Side-chain chemistry at the surface of a DUF2591 protein

A surface that mixes exposed nonpolar side chains with backbone polar groups and charges poses a double problem: a binder must cover the nonpolar parts while compensating any polar group it deprives of water. The target here, a DUF2591 domain-containing protein from Comamonadaceae, presents such a surface across its strands and neighbouring helices and loops.

Target sequence: MKTSELGGQVLNDWIAKALGEEPGTAYSTSWPGFDQPLEREAIHVAPMPGKGFQWCAIVVGKPSGRLPEGGPWKEGPNPRIAVGRAIVASRYGAEVPELPLA

Starting design, a helical minibinder of 93 residues: GLKESLKELKELVKEFFGEDVDIDDEELEEIYKDAVKVAKELKKQYKKHKKKLKSKKKKKKYIKNALDQLKKILNISIYAQIRAMVLLYILLN

Predicted complex (target, then binder):
Amino acid sequence: MKTSELGGQVLNDWIAKALGEEPGTAYSTSWPGFDQPLEREAIHVAPMPGKGFQWCAIVVGKPSGRLPEGGPWKEGPNPRIAVGRAIVASRYGAEVPELPLA
Amino acid sequence: GLKESLKELKELVKEFFGEDVDIDDEELEEIYKDAVKVAKELKKQYKKHKKKLKSKKKKKKYIKNALDQLKKILNISIYAQIRAMVLLYILLN
């Protein structure tokens, strides 16, 4: 699956794996402590100019952070999905399996 | 330059988040430098939008609206909001 197209439970599971967290949190719809990864990984979020609600996010990363530095921009219909896709892409690249490996 | 941008950004922080929000000059400069790096990749996408928003008033309104939407959707820290504001400032200027 393309990381740029992840959504729903598949995206939630990949976010958990990328962050080293247990699965179960529905990050794409409700992200408790959302500001923690934004600050820790220097994640930037911005709207995308164009039709509809589109958002983009990128992981800059920090030496003290958990994610690699210099991740790619990702887009989503809201900031949670854009940030989630950016986190997954920063660690696993442009494509991932449908289910995270254990 | 850098000094002028940081001065304007400090004024925007006070305007958007309140006079009692006190961000360290070093922290704001770090956020600015990070935003410059990532803005390079978005400049093409923002080029047409930048042309639409020619006045400072329209640019500021766009930034304010984006921050308000982000705040409605997410319970995020003041730092994350400042980071988003700084990026938009760079993309529109």
């Amino acid at each position: 699956m393309k990381t740029s197209e992840l959504g729903g439970q598949v995206l939630n599971d990949w976010i958990a794996k990328a962050l080293g967290e247990e699965p179960g949190t529905a990050y794409s719809t409700s992200w408790p402590g959302f500001d923690q990864p934004l600050e820790r990984e220097a994640i930037h979020v911005a709207p995308m100019p164009g039709k509809g609600f589109q958002w983009c996010a990128i992981v800059v990363g920090k030496p003290s952070g958990r994610l690699p530095e210099g991740g790619p921009w990702k887009e989503g219909p809201n900031p949670r999905i854009a940030v989630g896709r950016a986190i997954v892409a920063s660690r696993y690249g442009a494509e991932v399996p449908e289910l995270p490996l254990a | 330059g850098l000094k002028e941008s940081l001065k304007e950004l400090k004024e925007l922080v006070k305007e958007f988040f309140g006079e009692d929000v006190d961000i360290d000059d070093e922290e704001l400069e770090e956020i600015y430098k990070d935003a410059v790096k990532v803005a390079k990749e978005l400049k093409k996408q923002y080029k047409k939008h930048k042309k639409k928003l020619k006045s400072k008033k329209k640019k500021k309104k766009y930034i304010k609206n984006a921050l308000d939407q982000l705040k409605k959707i997410l319970n995020i820290s003041i730092y994350a909001q400042i980071r988003a504001m700084v990026l938009l400032y760079i993309l529109l200027n």

Every structure and binding outcome here comes from computation rather than experiment. Initially, binder helix 2 lies against target W73, M48 and P49, helix 3 against target W55 and P79, and helix 4 against target L38 and H44. Each trial makes replacements in the incumbent, the best binder so far.

1. The first trial combines L42->Y, Q69->E and A84->G. Binder L42 touches target C56 and W73, Q69 rests on target W55, and A84 grazes target V45. By the model, the variant is less likely to bind, so the starting design stays. The tyrosine adds target M48 and a hydrogen bond to target E75, and the glutamate adds target F53, but contacts elsewhere lapse, including binder V38 with target H44. Those losses may outweigh the gains.

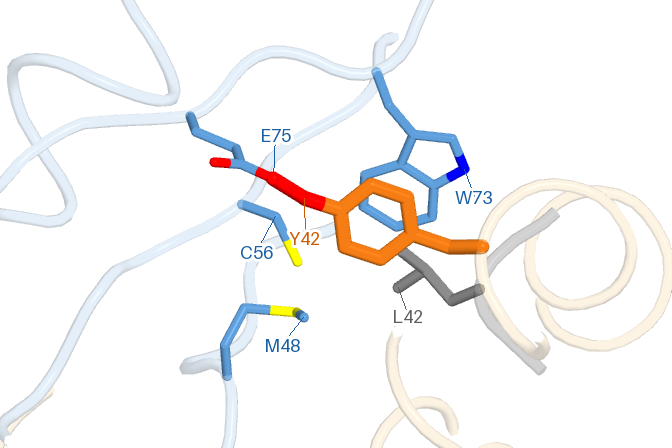
L42->Y, with the old side chain gray, the new one orange, and target M48, C56, W73 and E75 blue. Each close-up shows one of several predicted models, with close polar atoms joined by dashes; the text goes by what most predictions agree on, which may be fewer bonds.

2. Next come D34->W, V38->L, Y46->I and I73->Q. Binder D34 meets target V60, and V38 meets target H44, I58 and W73. Binder Y46 hydrogen-bonds to the backbone of target P47, while I73 contacts target P79 and R80. The model finds binding far less likely, and the set is discarded. No reliable arrangement of the complex emerges, so contacts cannot explain the result.

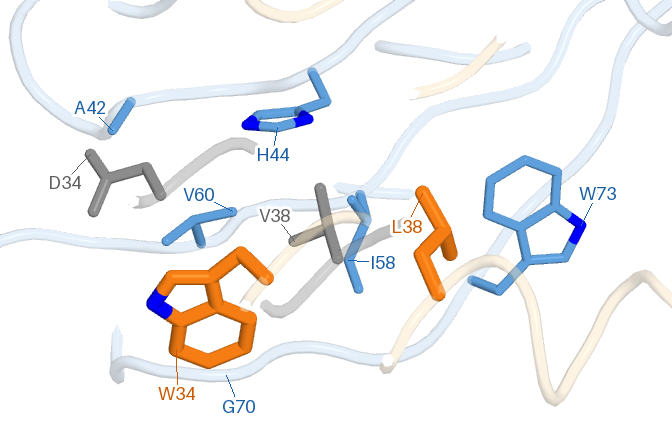
V38->L and D34->W with target H44, I58, V60 and W73.

3. This trial makes L42->V, Y46->I, L74->Y and A84->E. In that order, the old residues touch target C56 and W73; P47 and P49; F34, P79 and R80; and, faintly, V45. Binding is again far less likely by the model, and the incumbent stands. The binder cannot be placed with confidence. Y46->I, shared with trial 2, removes a hydrogen-bonding group and is one possible cause.

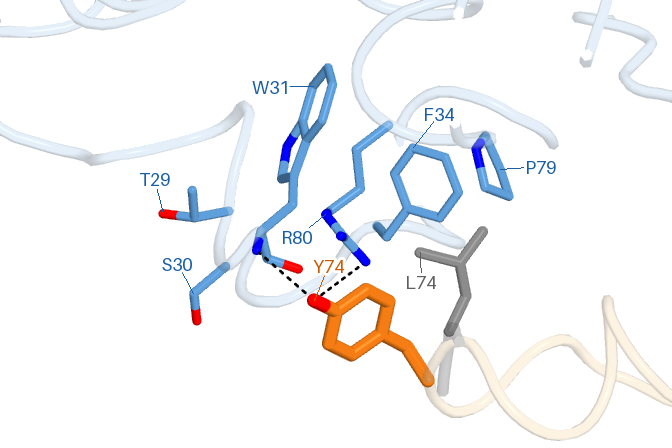
L74->Y with target W31, F34, P79 and R80.

4. E41->S alters a helix 2 residue lying on target W73, and A84->F enlarges the helix 4 residue beside target V45. The model rates this design about as likely to bind as the incumbent, which is retained. The serine hydrogen-bonds to target W73, and the phenylalanine covers target V45, P47 and W55. Binder A66 and Q69 lose their hold on that same patch, so the ring may simply exchange one set of contacts for another.

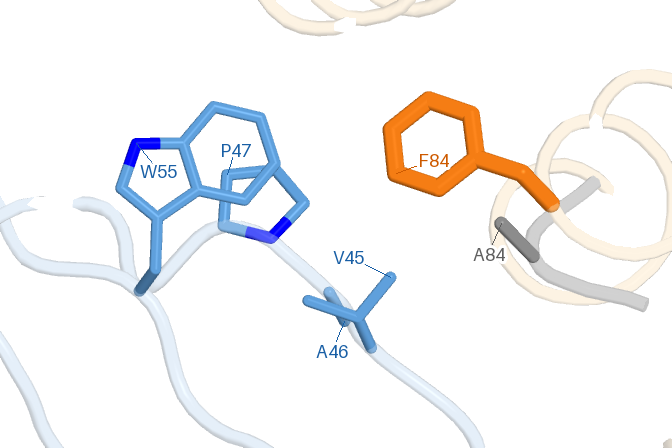
A84->F with target V45, A46, P47 and W55.

5. Here E41->S accompanies L42->F, L74->G and Y79->S. Binder E41 and L42 share target W73, L74 lies against target F34, P79 and R80, and Y79 brushes target E39. The modelled likelihood of binding is essentially unchanged, and nothing is carried forward. The phenylalanine extends to target A46 and I58. The glycine has no lasting partner, but binder I73 now leans on target F34 and R80, perhaps making up for the missing leucine.

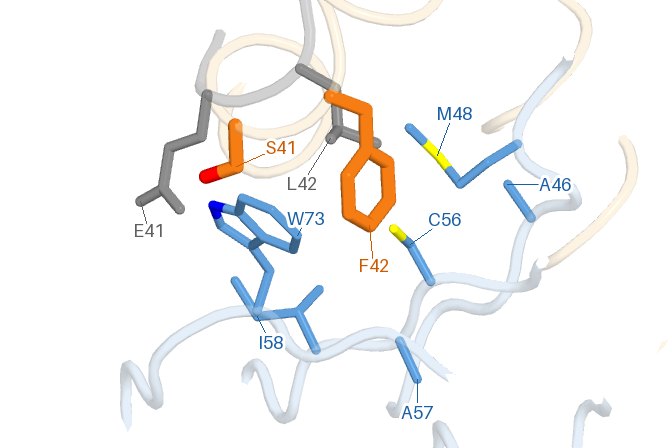
L42->F and E41->S with target A46, C56, I58 and W73.

6. The replacements E41->K, Q45->L and A84->S affect residues that touch target W73, M48 and, marginally, V45, respectively. This design is more likely to bind, by the model, and becomes the incumbent. The lysine runs along target I58 and hydrogen-bonds to the backbone of target G70 and G71. The leucine keeps target M48, and the serine hydrogen-bonds to the backbone of target V45. Satisfying exposed backbone groups plausibly helps, although no replacement can be credited alone.

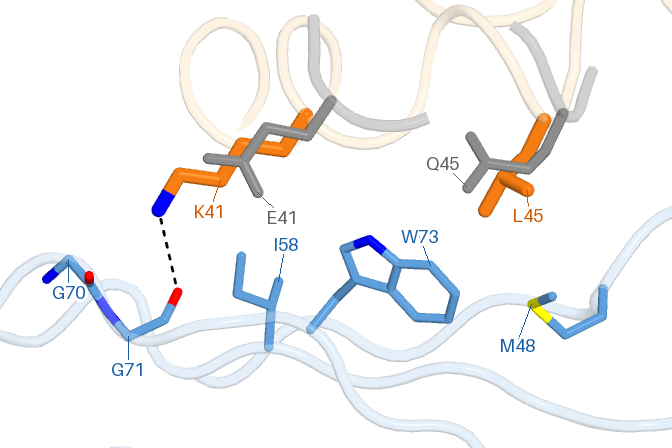
E41->K and Q45->L with target M48, I58, G70, G71 and W73.

7. K41->E and Y46->F both alter side chains bonded to the target backbone, the lysine at G70 and G71 and the tyrosine at P47. The pair leaves the design far less likely to bind in the model and is not kept. The glutamate settles on target W73, and the phenylalanine retains only target P49. Neither side chain can ordinarily donate a hydrogen bond, which probably accounts for the decline.

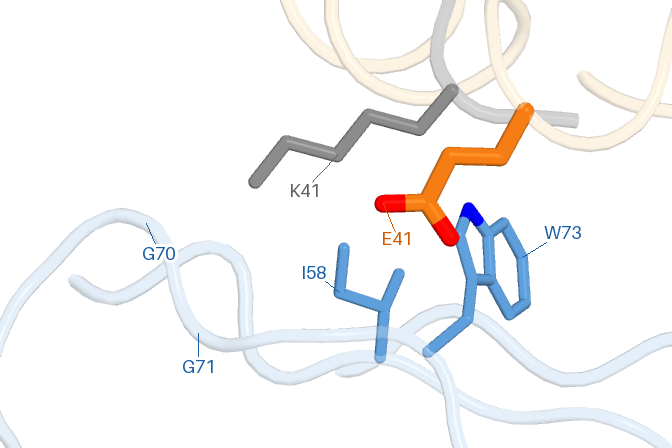
K41->E with target I58, G70, G71 and W73.

8. K41->F and L42->V are tried with A80->E. Binder K41 engages target I58, G70 and G71, L42 touches target C56 and W73, and A80 sits on target L38. The model judges binding far less likely, leaving the incumbent in place. The phenylalanine and valine touch only target W73, and binder S84 loses its bond to target V45. The glutamate bonds to the backbone of target E39 but approaches its negative charge, so repulsion may compound the lost hydrogen bonds.

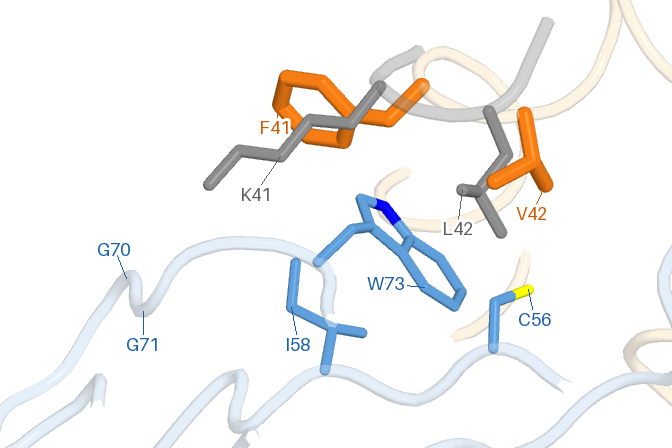
K41->F and L42->V with target C56, I58, G70, G71 and W73.

9. This trial introduces V38->P, L45->Q, I73->S and L74->G. Binder V38 contacts target H44 and I58, L45 target M48, I73 target P79, and L74 target W31, P79 and R80. By the model, binding becomes more likely, and all four are carried forward. The proline adds target V60 and W73, and the restored glutamine keeps target M48. The serine hydrogen-bonds to target W31 and, through backbone, to target R80, while the glycine scarcely reaches the target. Compact residues may allow a closer fit, even though binder K41 gives up target I58 and G70.

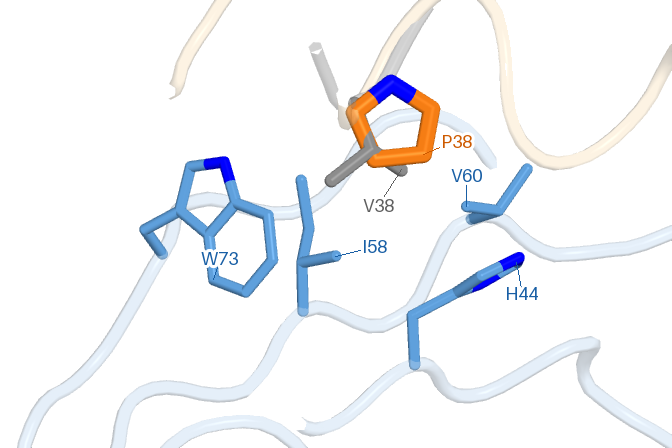
V38->P with target H44, I58, V60 and W73.

10. L70->I is paired with R83->K. The leucine, on helix 3, spans target V45, W55 and P79; the arginine, on helix 4, lies over target A42 and H44, near the like charge of target K62. The result is far less likely to bind, according to the model, and is set aside. The isoleucine retains only target W55, and the lysine trades target A42 for a bond to the backbone of target L38. Side-chain shape appears to matter even when chemical class is preserved.

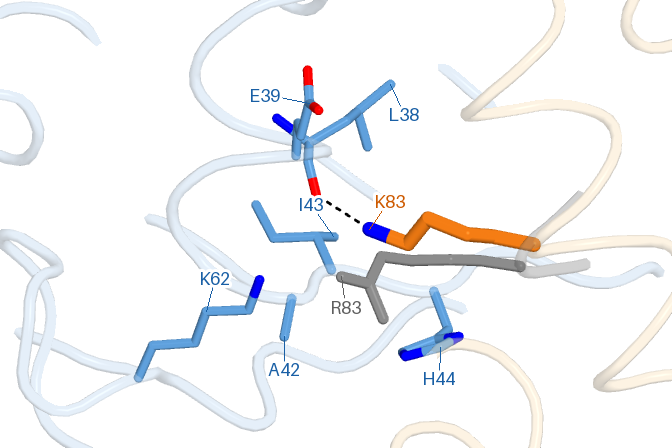
R83->K with target L38, A42, H44 and K62.

11. The next set is D34->T, Q69->R, G74->F and L88->A. Binder D34 now forms a salt bridge with target K62, and Q69 touches target W55; G74 skims target W31, and L88 skims target A46 and P47. Modelled binding is far less likely, so the incumbent remains. The phenylalanine gains target F34, P79 and R80, but the salt bridge disappears, binder S73 leaves target P79, and binder L70 leaves target V45. Lost charge pairing and crowding at the loop could both contribute.

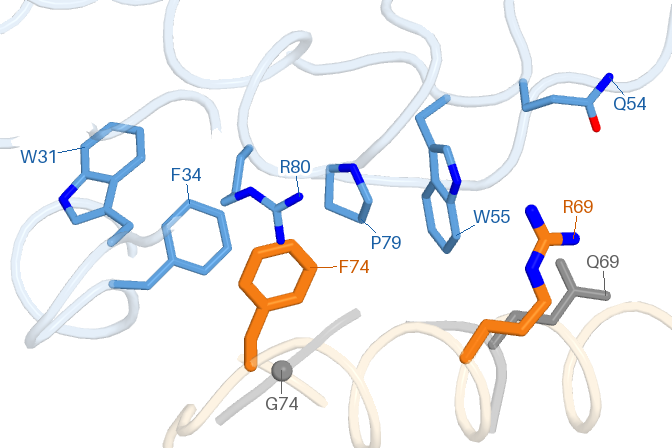
G74->F and Q69->R with target W31, F34, W55, P79 and R80.

12. I76->Y, S77->R and A80->I change the loop and the adjoining part of helix 4. All three old residues border target L38, the serine only lightly, and the isoleucine also touches target W31. The model makes this variant less likely to bind, and it is dropped. The arginine forms a salt bridge with target E39 and the new isoleucine reaches target V45, yet the tyrosine loses target L38 and binder P38 loses target V60. Added bulk may disturb how the binder sits.

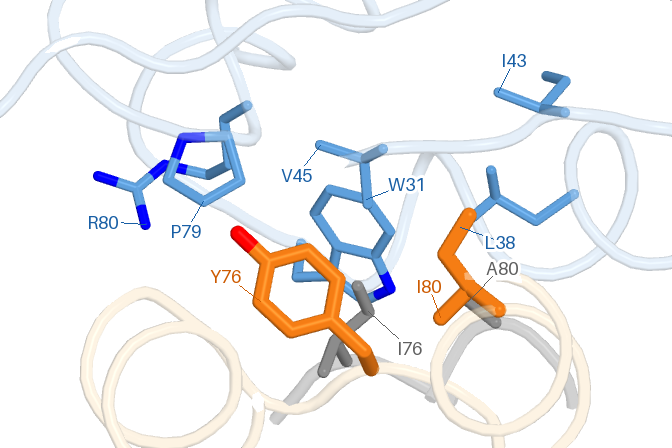
A80->I and I76->Y with target W31, L38 and V45.

13. P38->T and L70->F are now combined with A80->I. The proline covers target H44, I58, V60 and W73, the leucine target V45, W55 and P79, and the alanine target L38. The incumbent is kept, as the model finds the variant far less likely to bind. The phenylalanine adds target W31, but the threonine contacts only target H44, albeit with a hydrogen bond. Losing the proline's broad nonpolar contact is a plausible cause.

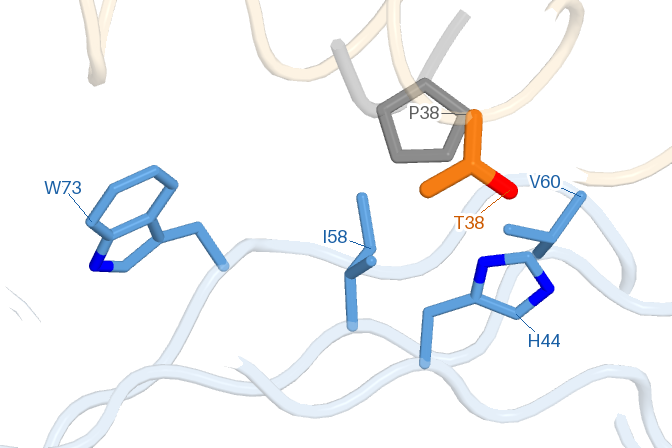
P38->T with target H44, I58, V60 and W73.

14. L42->M and H49->E both fall on helix 2, where the leucine touches target M48, C56 and W73 and the histidine touches target P49. Together they make binding more likely, by the model, and both enter the incumbent. Each new residue has the same partners as before, so the contacts do not explain the gain. Flexible methionine may fit the patch more comfortably, but the glutamate could equally be responsible.

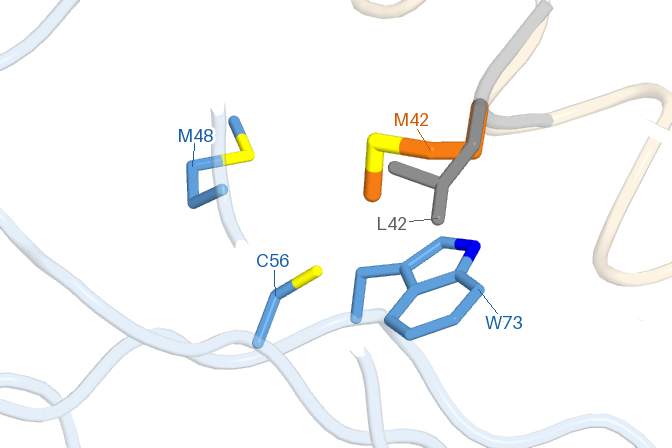
L42->M with target M48, C56 and W73.

15. This trial applies A66->F, I76->V, Y79->F and A80->S. Binder A66 rests on target P47, I76 on target W31 and L38, Y79 on target E39, and A80 on target L38. In the model the design is far less likely to bind, and it is not adopted. The ring at position 66 spreads across target V45, A46, P47 and W55, and the serine hydrogen-bonds to target D35 and E39. However, binder E30 and D34 lose their salt bridges to target K62, and binder L70 loses target P79, suggesting that local gains cost fit elsewhere.

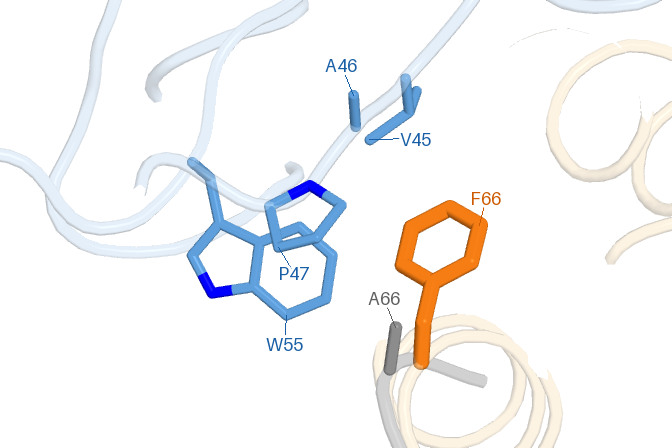
A66->F with target V45, A46, P47 and W55.

16. Helix 4 receives A80->G, S84->R and L87->N. The alanine touches target L38, the serine bonds to the backbone of target V45, and the leucine meets target H44 and W73. By the model, binding is far less likely, and the incumbent holds. The binder shifts: the arginine lies on target L38, the asparagine keeps only target H44, and the salt bridges to target K62 break. The original face of this helix probably helps to position the whole binder.

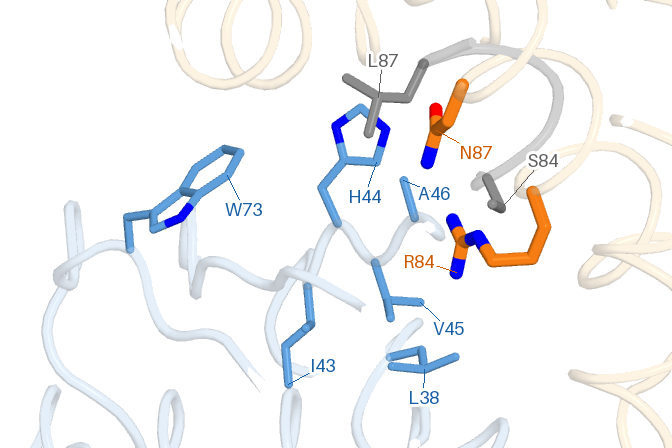
L87->N and S84->R with target L38, H44, V45 and W73.

17. K41->R and Q45->A replace a lysine that engages target G71 and W73 and a glutamine lying against target M48. The model finds the variant about equally likely to bind, so the incumbent is unchanged. The arginine reproduces the lysine's contacts, including its backbone hydrogen bond, and the alanine still reaches target M48. Both positions appear to allow some latitude.

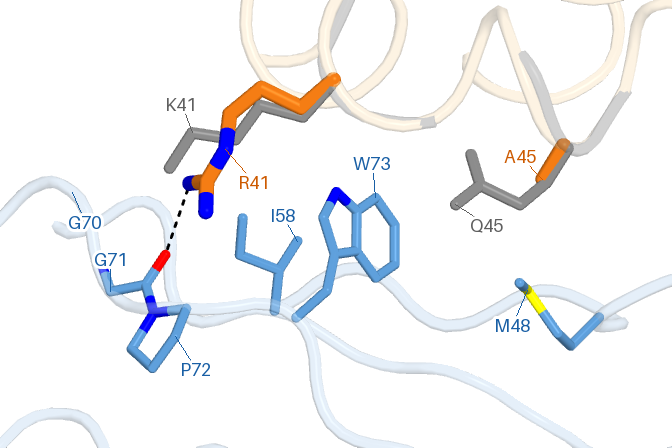
K41->R and Q45->A with target M48, G71 and W73.

The best design overall is that of trial 14, which is far more likely to bind than the start, by the model, and has a confidently predicted interface. It carries V38->P, E41->K, L42->M, H49->E, I73->S, L74->G and A84->S.

Final sequence: GLKESLKELKELVKEFFGEDVDIDDEELEEIYKDAVKPAKKMKKQYKKEKKKLKSKKKKKKYIKNALDQLKKSGNISIYAQIRSMVLLYILLN

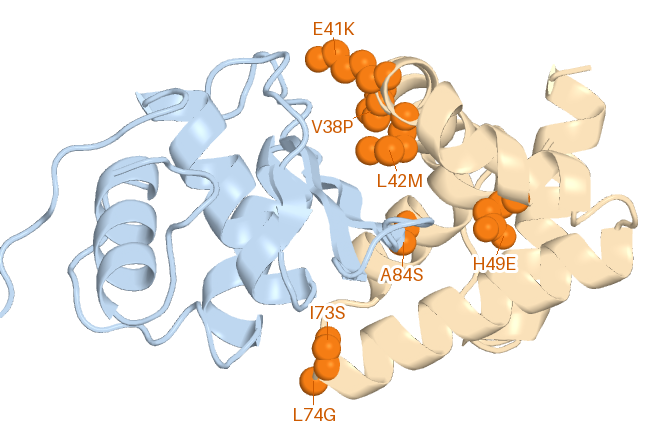
The final complex, with the target pale blue, the binder pale orange and side chains that differ from the start as orange spheres.

The predictions favor nonpolar coverage of the target's strands, secured by hydrogen bonds to its backbone. The coverage comes from proline at binder position 38, methionine at 42 and leucine at 87 around target W73, and from leucine at 70 across target V45, W55 and P79. The backbone bonds come from lysine or arginine at 41 to target G71, tyrosine at 46 to target P47, and serine at 84 to target V45. At the margins, the favored design has acidic residues at 30 and 34 facing target K62, arginine at 83 over target H44, and serine at 73 bonded to target W31, followed by glycine.

Because replacements always come in groups, the cautions are inferences. The predictions disfavor designs that lose the hydroxyl at binder position 46, put valine at 42, place an aromatic ring at 66 or 74, or put a charge at 84. Every departure from leucine at 70 or alanine at 80 also accompanies a decline. Above all, they favor preserving the fit across the whole site over adding bulk for local contact.